# Fitting an antibody to a TopBP1 BRCT domain

A binder at this site has to cover nonpolar side chains on two helices while accommodating the acids, bases and exposed backbone around them. The target is a BRCT domain of DNA topoisomerase 2-binding protein 1-A from Xenopus laevis, and the binder is an antibody Fv. All structures and binding effects are model predictions, and experiments might show otherwise.

Target sequence: IAEGAFSGWKVILNVDQTKEPGFKRLLQSGGAKVFAGHSSPLFKEASHLFADFSKLKPDEPRVNVAEAAAQGVNCLKPEYIADYLMKELPPPMNNYCL

Starting antibody: VH: QVQLVQSGAEVKKPGASVKVSCKGSGYDFEFNAYHWVRQAPGQRLEWIGEILTAIDVPYYNQKFKGRVTLTVDISASTAYMELSSLRSEDTAVYYCARQIARRGLIRRLDVWGQGTLVTVSS VL: DVVMTQSPLSLPVTPGEPASISCRSSQSVLEPDGNNILNWYLQKPGQSPQLLIYGASNRFSGVPDRFSGSGSGTDFTLKISRVEAEDVGVYYCMQQFQRPLTFGQGTKVEIK

Backbone model:
């Protein structure tokens, strides 16, 4: 993986716990900062939020996507990371909005 | 040596499922996408889907959606394709192929497995 | 889906002579950065496909200089300047511009 592919990214994750370590390894290997947790104070600092609620248990906390987006965070489906990494130019974010 | 080694040939009855494995060696398995492509007798190559290993994100050709599942086991350096509800027209050689997951690299399938013949007959 | 059309489908050649294979896509495979996401593969008898050309014109590592690719947008050509016996097999073009990935019909190159 190219060093710095995610340089400048400050990332909030809300994905299945079994998948989270892989996301973290990938993002960090490309130079991203990955926050511990997804609490609302992080929205002021974060650049990206990636969430997939489909695999979360009913009682697991879910990040407030609307609040994060209102503070300027790019709130995107995990597929954005895959397409961003494997394409020459960043894909349009509008196709990946949560 | 960079290589992909697939599981052996399978003979299945209609309605059954098959799971083909694709083990990578000679490189770092985790930071790649693995594609699956099949070739029925006398037919062109047909893309089934791909999966980005590190974050377990699959993409499926709509023709196969609902019948195919792509998974990976990073600790075993192995990608899997499972195809369910088999029909006789699913008889084909199934290939896995690697795409290096690196931004700025022109997309290509650079390493292919040897292929796995799946025969579906009653 | 992007439809890939190759011609000819069968190409008998004499060793030492040139060969040319055409590939046309139903829509452009040119990205805004100027790269064509169009790849060529050779499937030798009894073998899996092997990458020859990526990005329309870039030879993959280990591919001999007699293979060259050209074209842009929707029209692409693979040329073999002097065909050798080990070049026999089926040649496929493939677009990876958008999903689903799609292949041409294949061009069978054989010694006549």
């Amino acid at each position: 993986i190219a060093e710095g592919a995610f340089s400048g990214w400050k990332v909030i994750l809300n994905v299945d716990q079994t998948k989270e370590p892989g996301f973290k390894r990938l993002l960090q290997s490309g130079g991203a900062k990955v926050f511990a947790g997804h609490s609302s104070p992080l929205f002021k600092e974060a650049s990206h939020l990636f969430a997939d609620f489909s695999k979360l248990k009913p009682d697991e906390p879910r990040v407030n996507v609307a609040e994060a987006a209102a503070q300027g965070v790019n709130c995107l489906k995990p597929e954005y990371i895959a397409d961003y990494l494997m394409k020459e130019l960043p894909p349009p974010m509008n196709n990946y909005c949560l | 040596q960079v290589q992909l080694v697939q599981s052996g040939a399978e003979v299945k009855k209609p309605g059954a499922s098959v799971k083909v494995s694709c083990k990578g060696s000679g490189y770092d398995f985790e930071f790649n996408a693995y594609h699956w492509v099949r070739q029925a007798p006398g037919q062109r190559l047909e893309w089934i889907g791909e999966i980005l290993t590190a974050i377990d994100v699959p993409y499926y050709n709509q023709k196969f959606k609902g019948r195919v599942t792509l998974t990976v086991d990073i600790s075993a350096s192995t990608a899997y394709m499972e195809l369910s509800s088999l029909r006789s027209e699913d008889t084909a050689v199934y290939y896995c192929a690697r795409q290096i997951a690196r931004r700025g690299l022109i997309r290509r399938l650079d390493v292919w497995g040897q292929g796995t013949l799946v025969t579906v007959s009653s | 889906d992007v439809v890939m059309t190759q011609s000819p489908l069968s190409l008998p050649v004499t060793p030492g002579e040139p060969a040319s294979i055409s590939c046309r896509s139903s829509q452009s495979v040119l990205e805004p950065d100027g790269n064509n996401i169009l790849n060529w593969y050779l499937q030798k008898p009894g073998q899996s496909p092997q990458l020859l050309i990526y990005g329309a014109s870039n030879r993959f590592s280990g591919v001999p200089d007699r293979f060259s690719g050209s074209g842009s947008g929707t029209d692409f050509t693979l040329k073999i300047s002097r065909v050798e016996a080990e070049d026999v097999g089926v040649y496929y073009c493939m677009q990876q511009f958008q999903r689903p990935l799609t292949f041409g019909q294949g061009t069978k190159v054989e010694i006549k």

HC and LC mark the antibody's heavy and light chains, each numbered sequentially. Every candidate is built on and compared with the template, the best design so far.

## CDR-H3 and neighbouring loops

What happens with HC G104L and LC I37L?

The candidate comes out behind in the prediction, so the start remains the template. HC L104 only grazes target K87 and E88, as the glycine does, and LC L37 just reaches target E88. Losing glycine's flexibility may strain the loop, but the two substitutions are not tested separately.

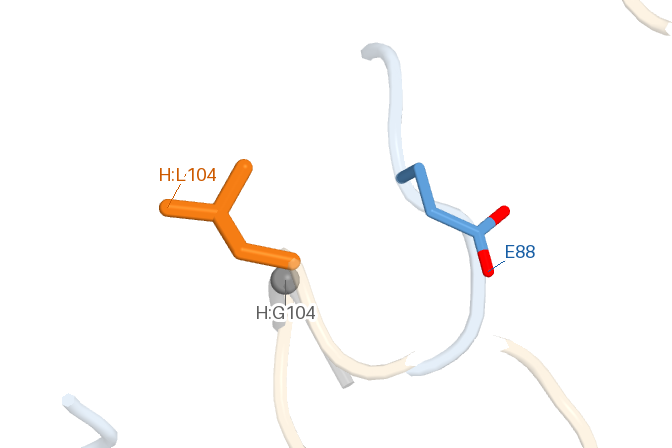
HC G104L beside target E88, with the old side chain gray, the new one orange and the target blue. Here and below, any dashes link polar atoms that lie close in one sampled model; the text counts only contacts that most of the models share.

How does HC A33V/R103K fare?

The modelled interface improves, and this becomes the template. HC V33 keeps alanine's contact with target M86, offering it more nonpolar surface. HC K103 retains the backbone hydrogen bond to target L85, trades contact with P90 for A5, and adds hydrogen bonds to the backbone of Y84, K87 and E88. An ammonium group plausibly suits the free carbonyls at this helix end, though either substitution could contribute.

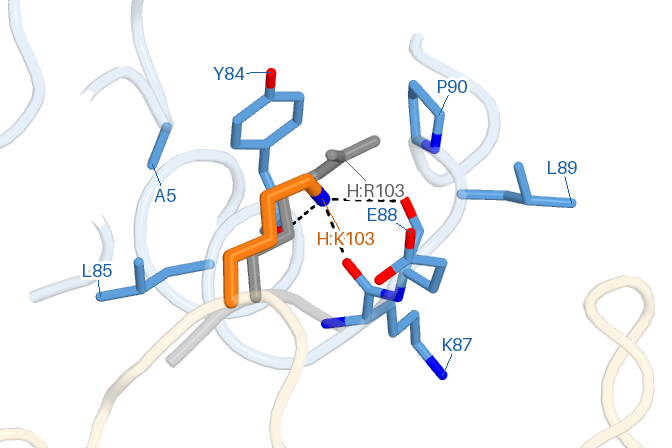
HC R103K among target A5, Y84, L85, K87, E88 and P90.

## The charged rim at target K19 and R25

What does HC E30Q/D56Y/V57R/R102T do?

It is predicted to destabilize the complex severely, and no reliable binding arrangement emerges. In the template, HC E30 and D56 form salt bridges with target R25 and K19, HC V57 rests against target E79, and HC R102 against target I1 and A2. Removing both acids from a basic rim is one likely cause.

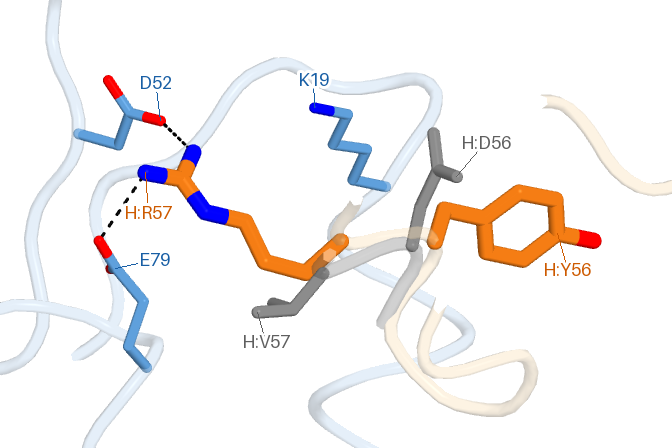
HC D56Y/V57R with target K19, D52 and E79.

Does HC E30D make a difference?

The predicted effect is about neutral, and the template stays. Aspartate still pairs with target R25, suggesting that this salt bridge tolerates a shorter acid.

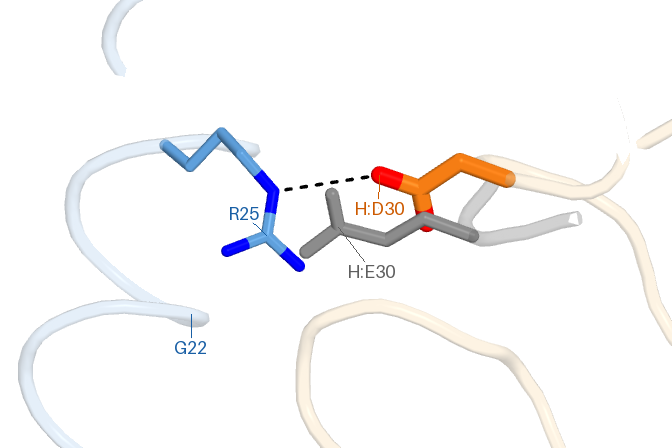
HC E30D near target G22 and R25.

## The helix end at target Y84 and L85

What follows from HC A54V/K103R with LC Q96F/L101P?

The modelled interface deteriorates sharply. HC V54 adds target G22 to its contact with L26, while HC R103 keeps the backbone hydrogen bonds but loses target A5. Neither LC position steadily touches the target before or after, so any harm from them is probably indirect, perhaps through the shape of CDR-L3.

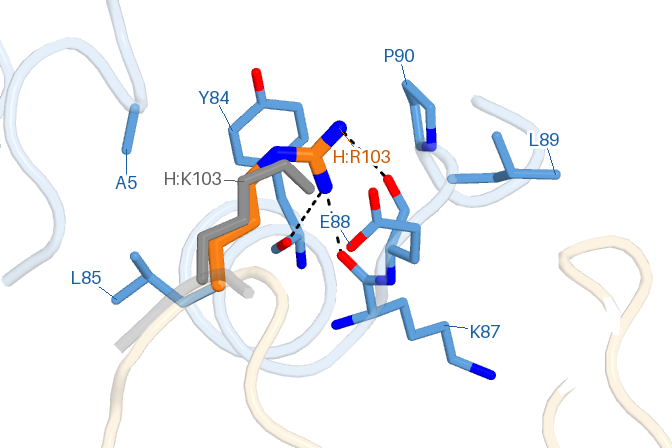
HC K103R beside target A5, Y84, L85, K87 and E88.

And HC K103R by itself?

The predicted effect is negative, so the template keeps lysine. Arginine bonds to the backbone of the same target residues, but the contact with target A5 disappears, as does a salt bridge between LC E31 and target K87. The more compact lysine seems to fit this template better.

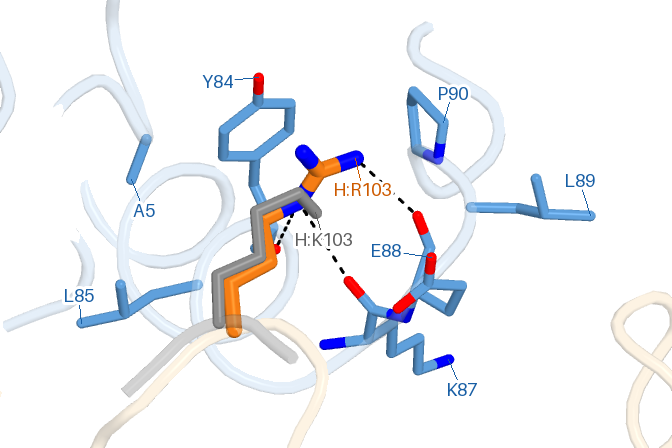
HC K103R with target A5 and the stretch around Y84, L85 and P90.

## CDR-H2, CDR-H3 and their surroundings

Where does HC E30N/A54N/Q99W with LC D33N land?

It comes out far behind in the prediction, and its placement on the target is uncertain. HC N30 cannot form the salt bridge with target R25, HC N54 brings a polar amide to a position facing target L26, and HC W99 adds bulk near target M86. Any of these could outweigh removing the charge of LC D33 from beside target E88.

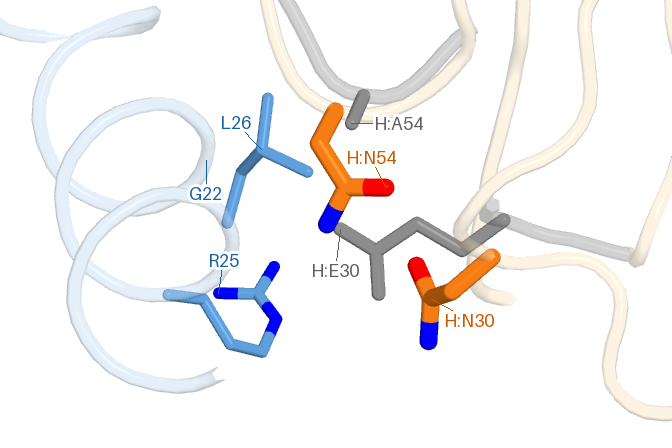
HC E30N/A54N near target G22, R25 and L26.

What is the effect of HC L52K/R102N?

The predicted effect is strongly negative, with no dependable model of the complex. The template's HC L52 lies against target A82, where a lysine might be partly buried without a countercharge. Shortening HC R102 may also cost its contacts with target I1 and A2.

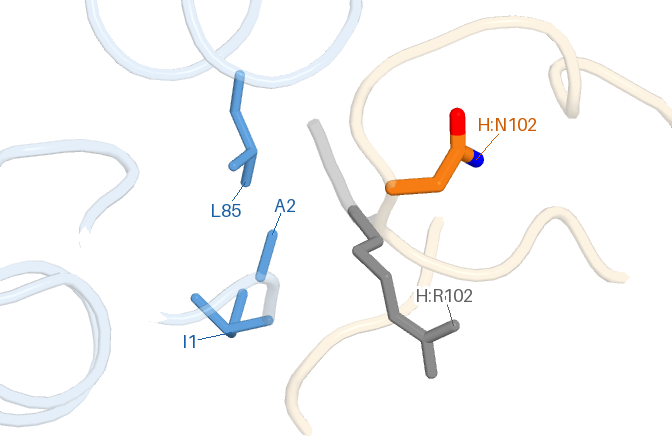
HC R102N, laid onto the template's pose, near target I1, A2 and L85.

How about HC I55V/A101L/K103R with LC F97Y?

This set is predicted to destabilize the complex greatly. HC V55 keeps target F23 but no longer reaches I81. HC L101 presses on target L85 and M86, which alanine only brushes, and HC R103 lacks lysine's side-chain hydrogen bonds to the target backbone. LC Y97 makes no steady contact. Less filling in one place and crowding in another could both matter.

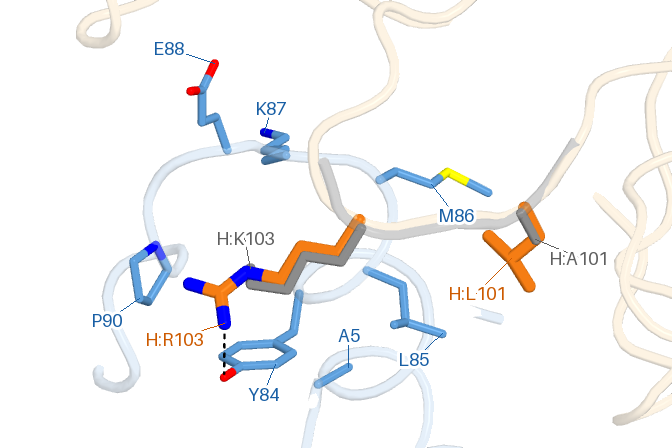
HC A101L/K103R among target Y84, L85, M86, K87 and E88.

What comes of HC T53A/A54I/D56E/K103R?

The candidate comes out ahead in the prediction, and all four substitutions enter the template. HC I54 spans target G22, R25 and L26, where alanine meets only L26. HC E56 stays against target K19 without the salt bridge, and HC position 53 remains out of contact. HC R103 again loses target A5, and since it is unfavorable alone, the gain probably lies elsewhere, perhaps in isoleucine's broader packing.

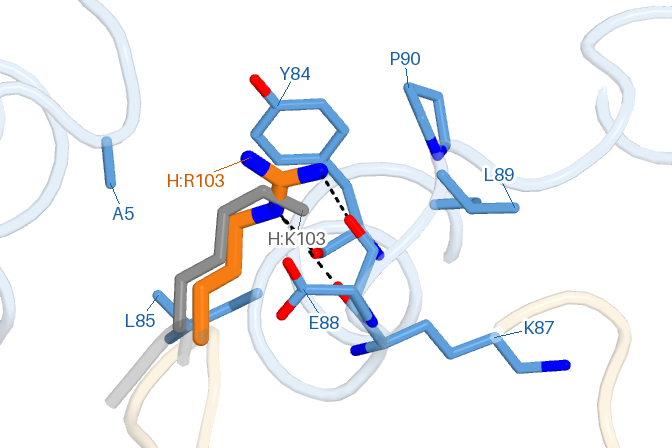
HC K103R facing target A5, Y84, L85, K87 and E88.

## The helix bearing target E79 and D83

What does HC Y59R change?

It is predicted to stabilize the complex and joins the template. Arginine preserves tyrosine's packing on target E79 and the hydrogen bond to its backbone, while replacing a hydrogen bond to target D83 with a salt bridge. Matching the charge of this acidic patch appears to be worth more than the ring's packing against target A82 and D83.

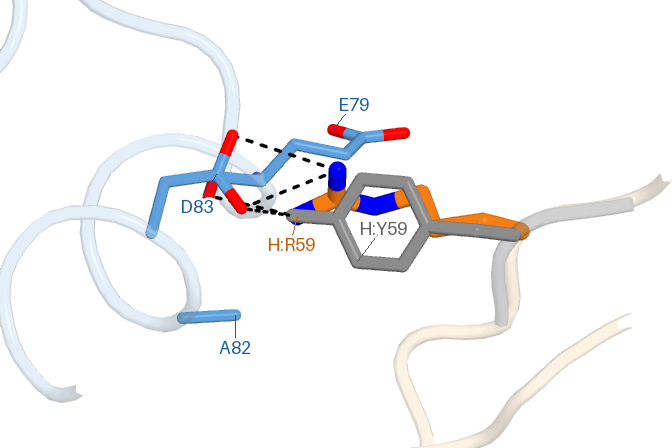
HC Y59R with target E79, A82 and D83.

How does the complex respond to HC I55Y/R107Y?

The candidate falls far behind in the prediction and cannot be placed with confidence. HC I55 normally nestles among target F23, L26 and I81, a space that may be too tight for tyrosine. Replacing HC R107 removes a positive charge near target K87, but its separate effect is unknown.

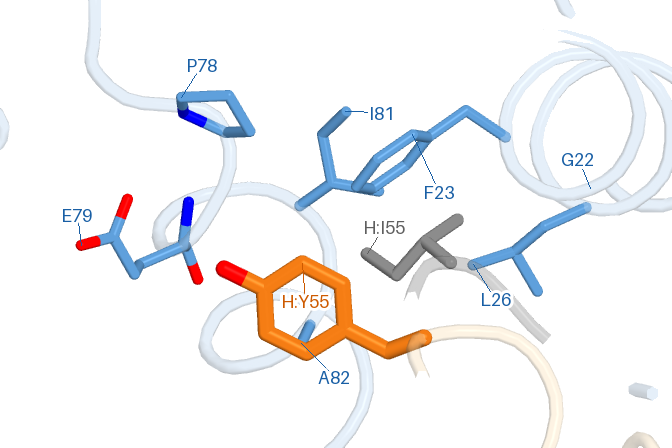
HC I55Y among target F23, L26, P78 and I81.

What about HC E56D/V57I?

The modelled interface is about as good as before, and the template is retained. HC D56 keeps the packing and backbone hydrogen bond with target K19, while HC I57 touches target P78 as well as E79. The added contact brings no evident net benefit.

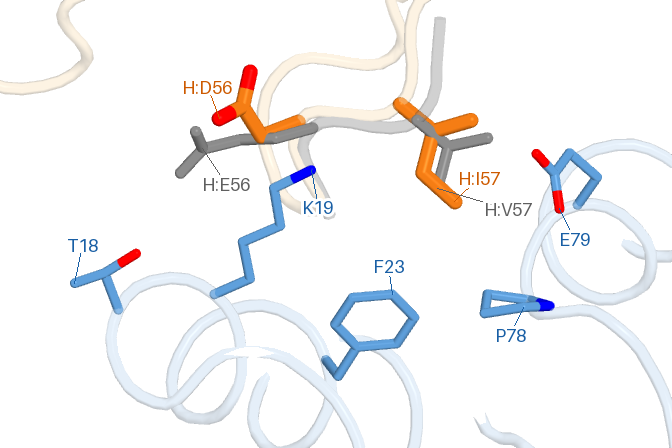
HC E56D/V57I near target K19, P78 and E79.

## The nonpolar surface around target L26

What does HC A101M do?

The modelled interface deteriorates markedly. Alanine lightly touches target I1, L85 and M86, whereas methionine settles against L85. That contact does not explain the loss, but leucine here also belongs to a much poorer candidate, suggesting little room for a large side chain.

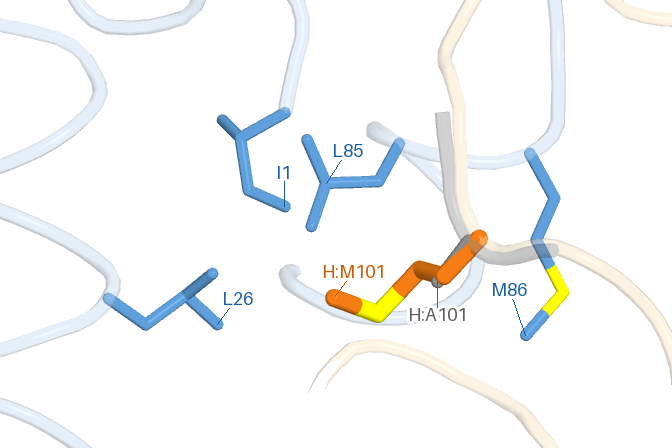
HC A101M beside target I1, L26, L85 and M86.

How does HC I55R fare?

The predicted effect is heavily negative, and the binding geometry becomes uncertain. Isoleucine's partners, target F23, L26 and I81, are all nonpolar. Arginine would probably have to shed water there with no acid to compensate.

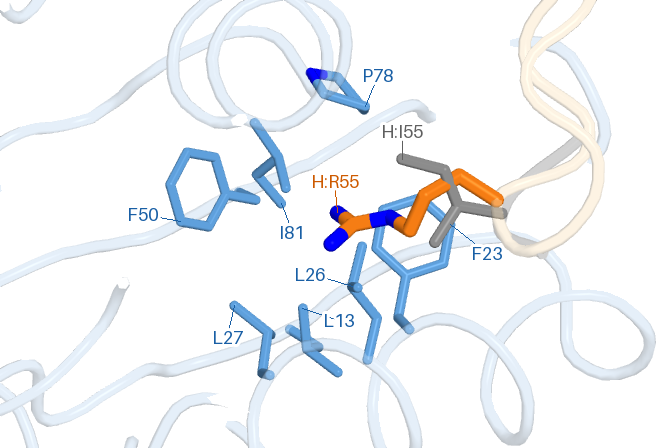
HC I55R, laid onto the template's pose, among target F23, L26 and I81.

What results from HC I54L/E56D?

The pair is predicted to destabilize the complex substantially. HC L54 still touches target G22 and L26, and HC D56 exchanges a backbone hydrogen bond with target K19 for a salt bridge, so the contacts offer little explanation. Because aspartate is tolerated in other candidates, suspicion falls on leucine, which branches farther from the backbone than isoleucine.

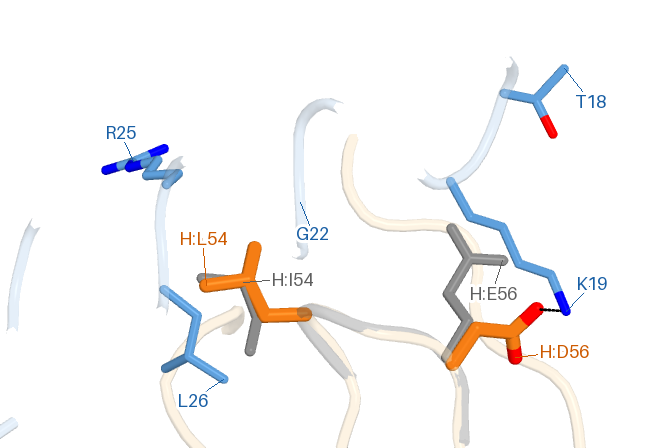
HC I54L/E56D with target K19, G22, R25 and L26.

## The whole interface

The best design of the series carries HC A33V/T53A/A54I/D56E/Y59R, with the original arginine at HC position 103 and an unchanged LC. It comes out far ahead of the start in the prediction, with a confidently modelled interface.

Its sequence: VH: QVQLVQSGAEVKKPGASVKVSCKGSGYDFEFNVYHWVRQAPGQRLEWIGEILAIIEVPRYNQKFKGRVTLTVDISASTAYMELSSLRSEDTAVYYCARQIARRGLIRRLDVWGQGTLVTVSS VL: DVVMTQSPLSLPVTPGEPASISCRSSQSVLEPDGNNILNWYLQKPGQSPQLLIYGASNRFSGVPDRFSGSGSGTDFTLKISRVEAEDVGVYYCMQQFQRPLTFGQGTKVEIK

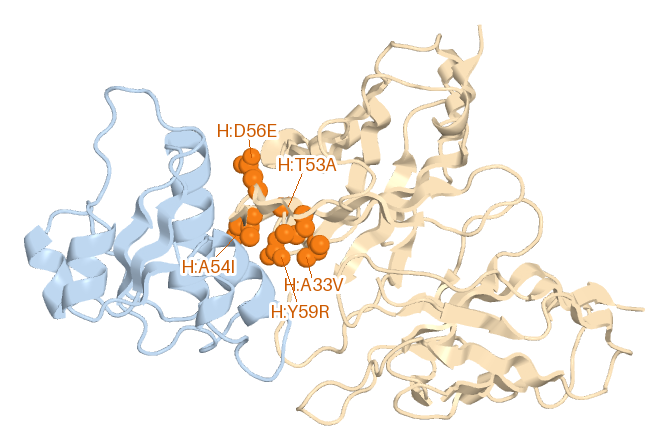
The final complex, with the target pale blue, the antibody pale orange and side chains that differ from the start as orange spheres.

What does this target want from a binder?

The predictions favor a closely fitted nonpolar center: HC I55 against target F23, L26 and I81, HC I54 over G22 and L26, HC L52 on A82 and HC V33 on M86. Around it they favor complementary charges, most clearly HC R59 at target D83, which LC R99 also engages. Either acid serves at HC position 30 opposite target R25, and apparently at HC position 56 beside target K19. HC position 103 suits a basic hydrogen-bond donor for the target backbone at Y84, K87 and E88, with lysine ahead of arginine in the one direct comparison.

The predictions argue against arginine at HC position 55 and bulk at HC position 101. Less certainly, since these changes come with others, they disfavor lysine at HC position 52, leucine at 54, tyrosine at 55 and removal of the acids along the rim.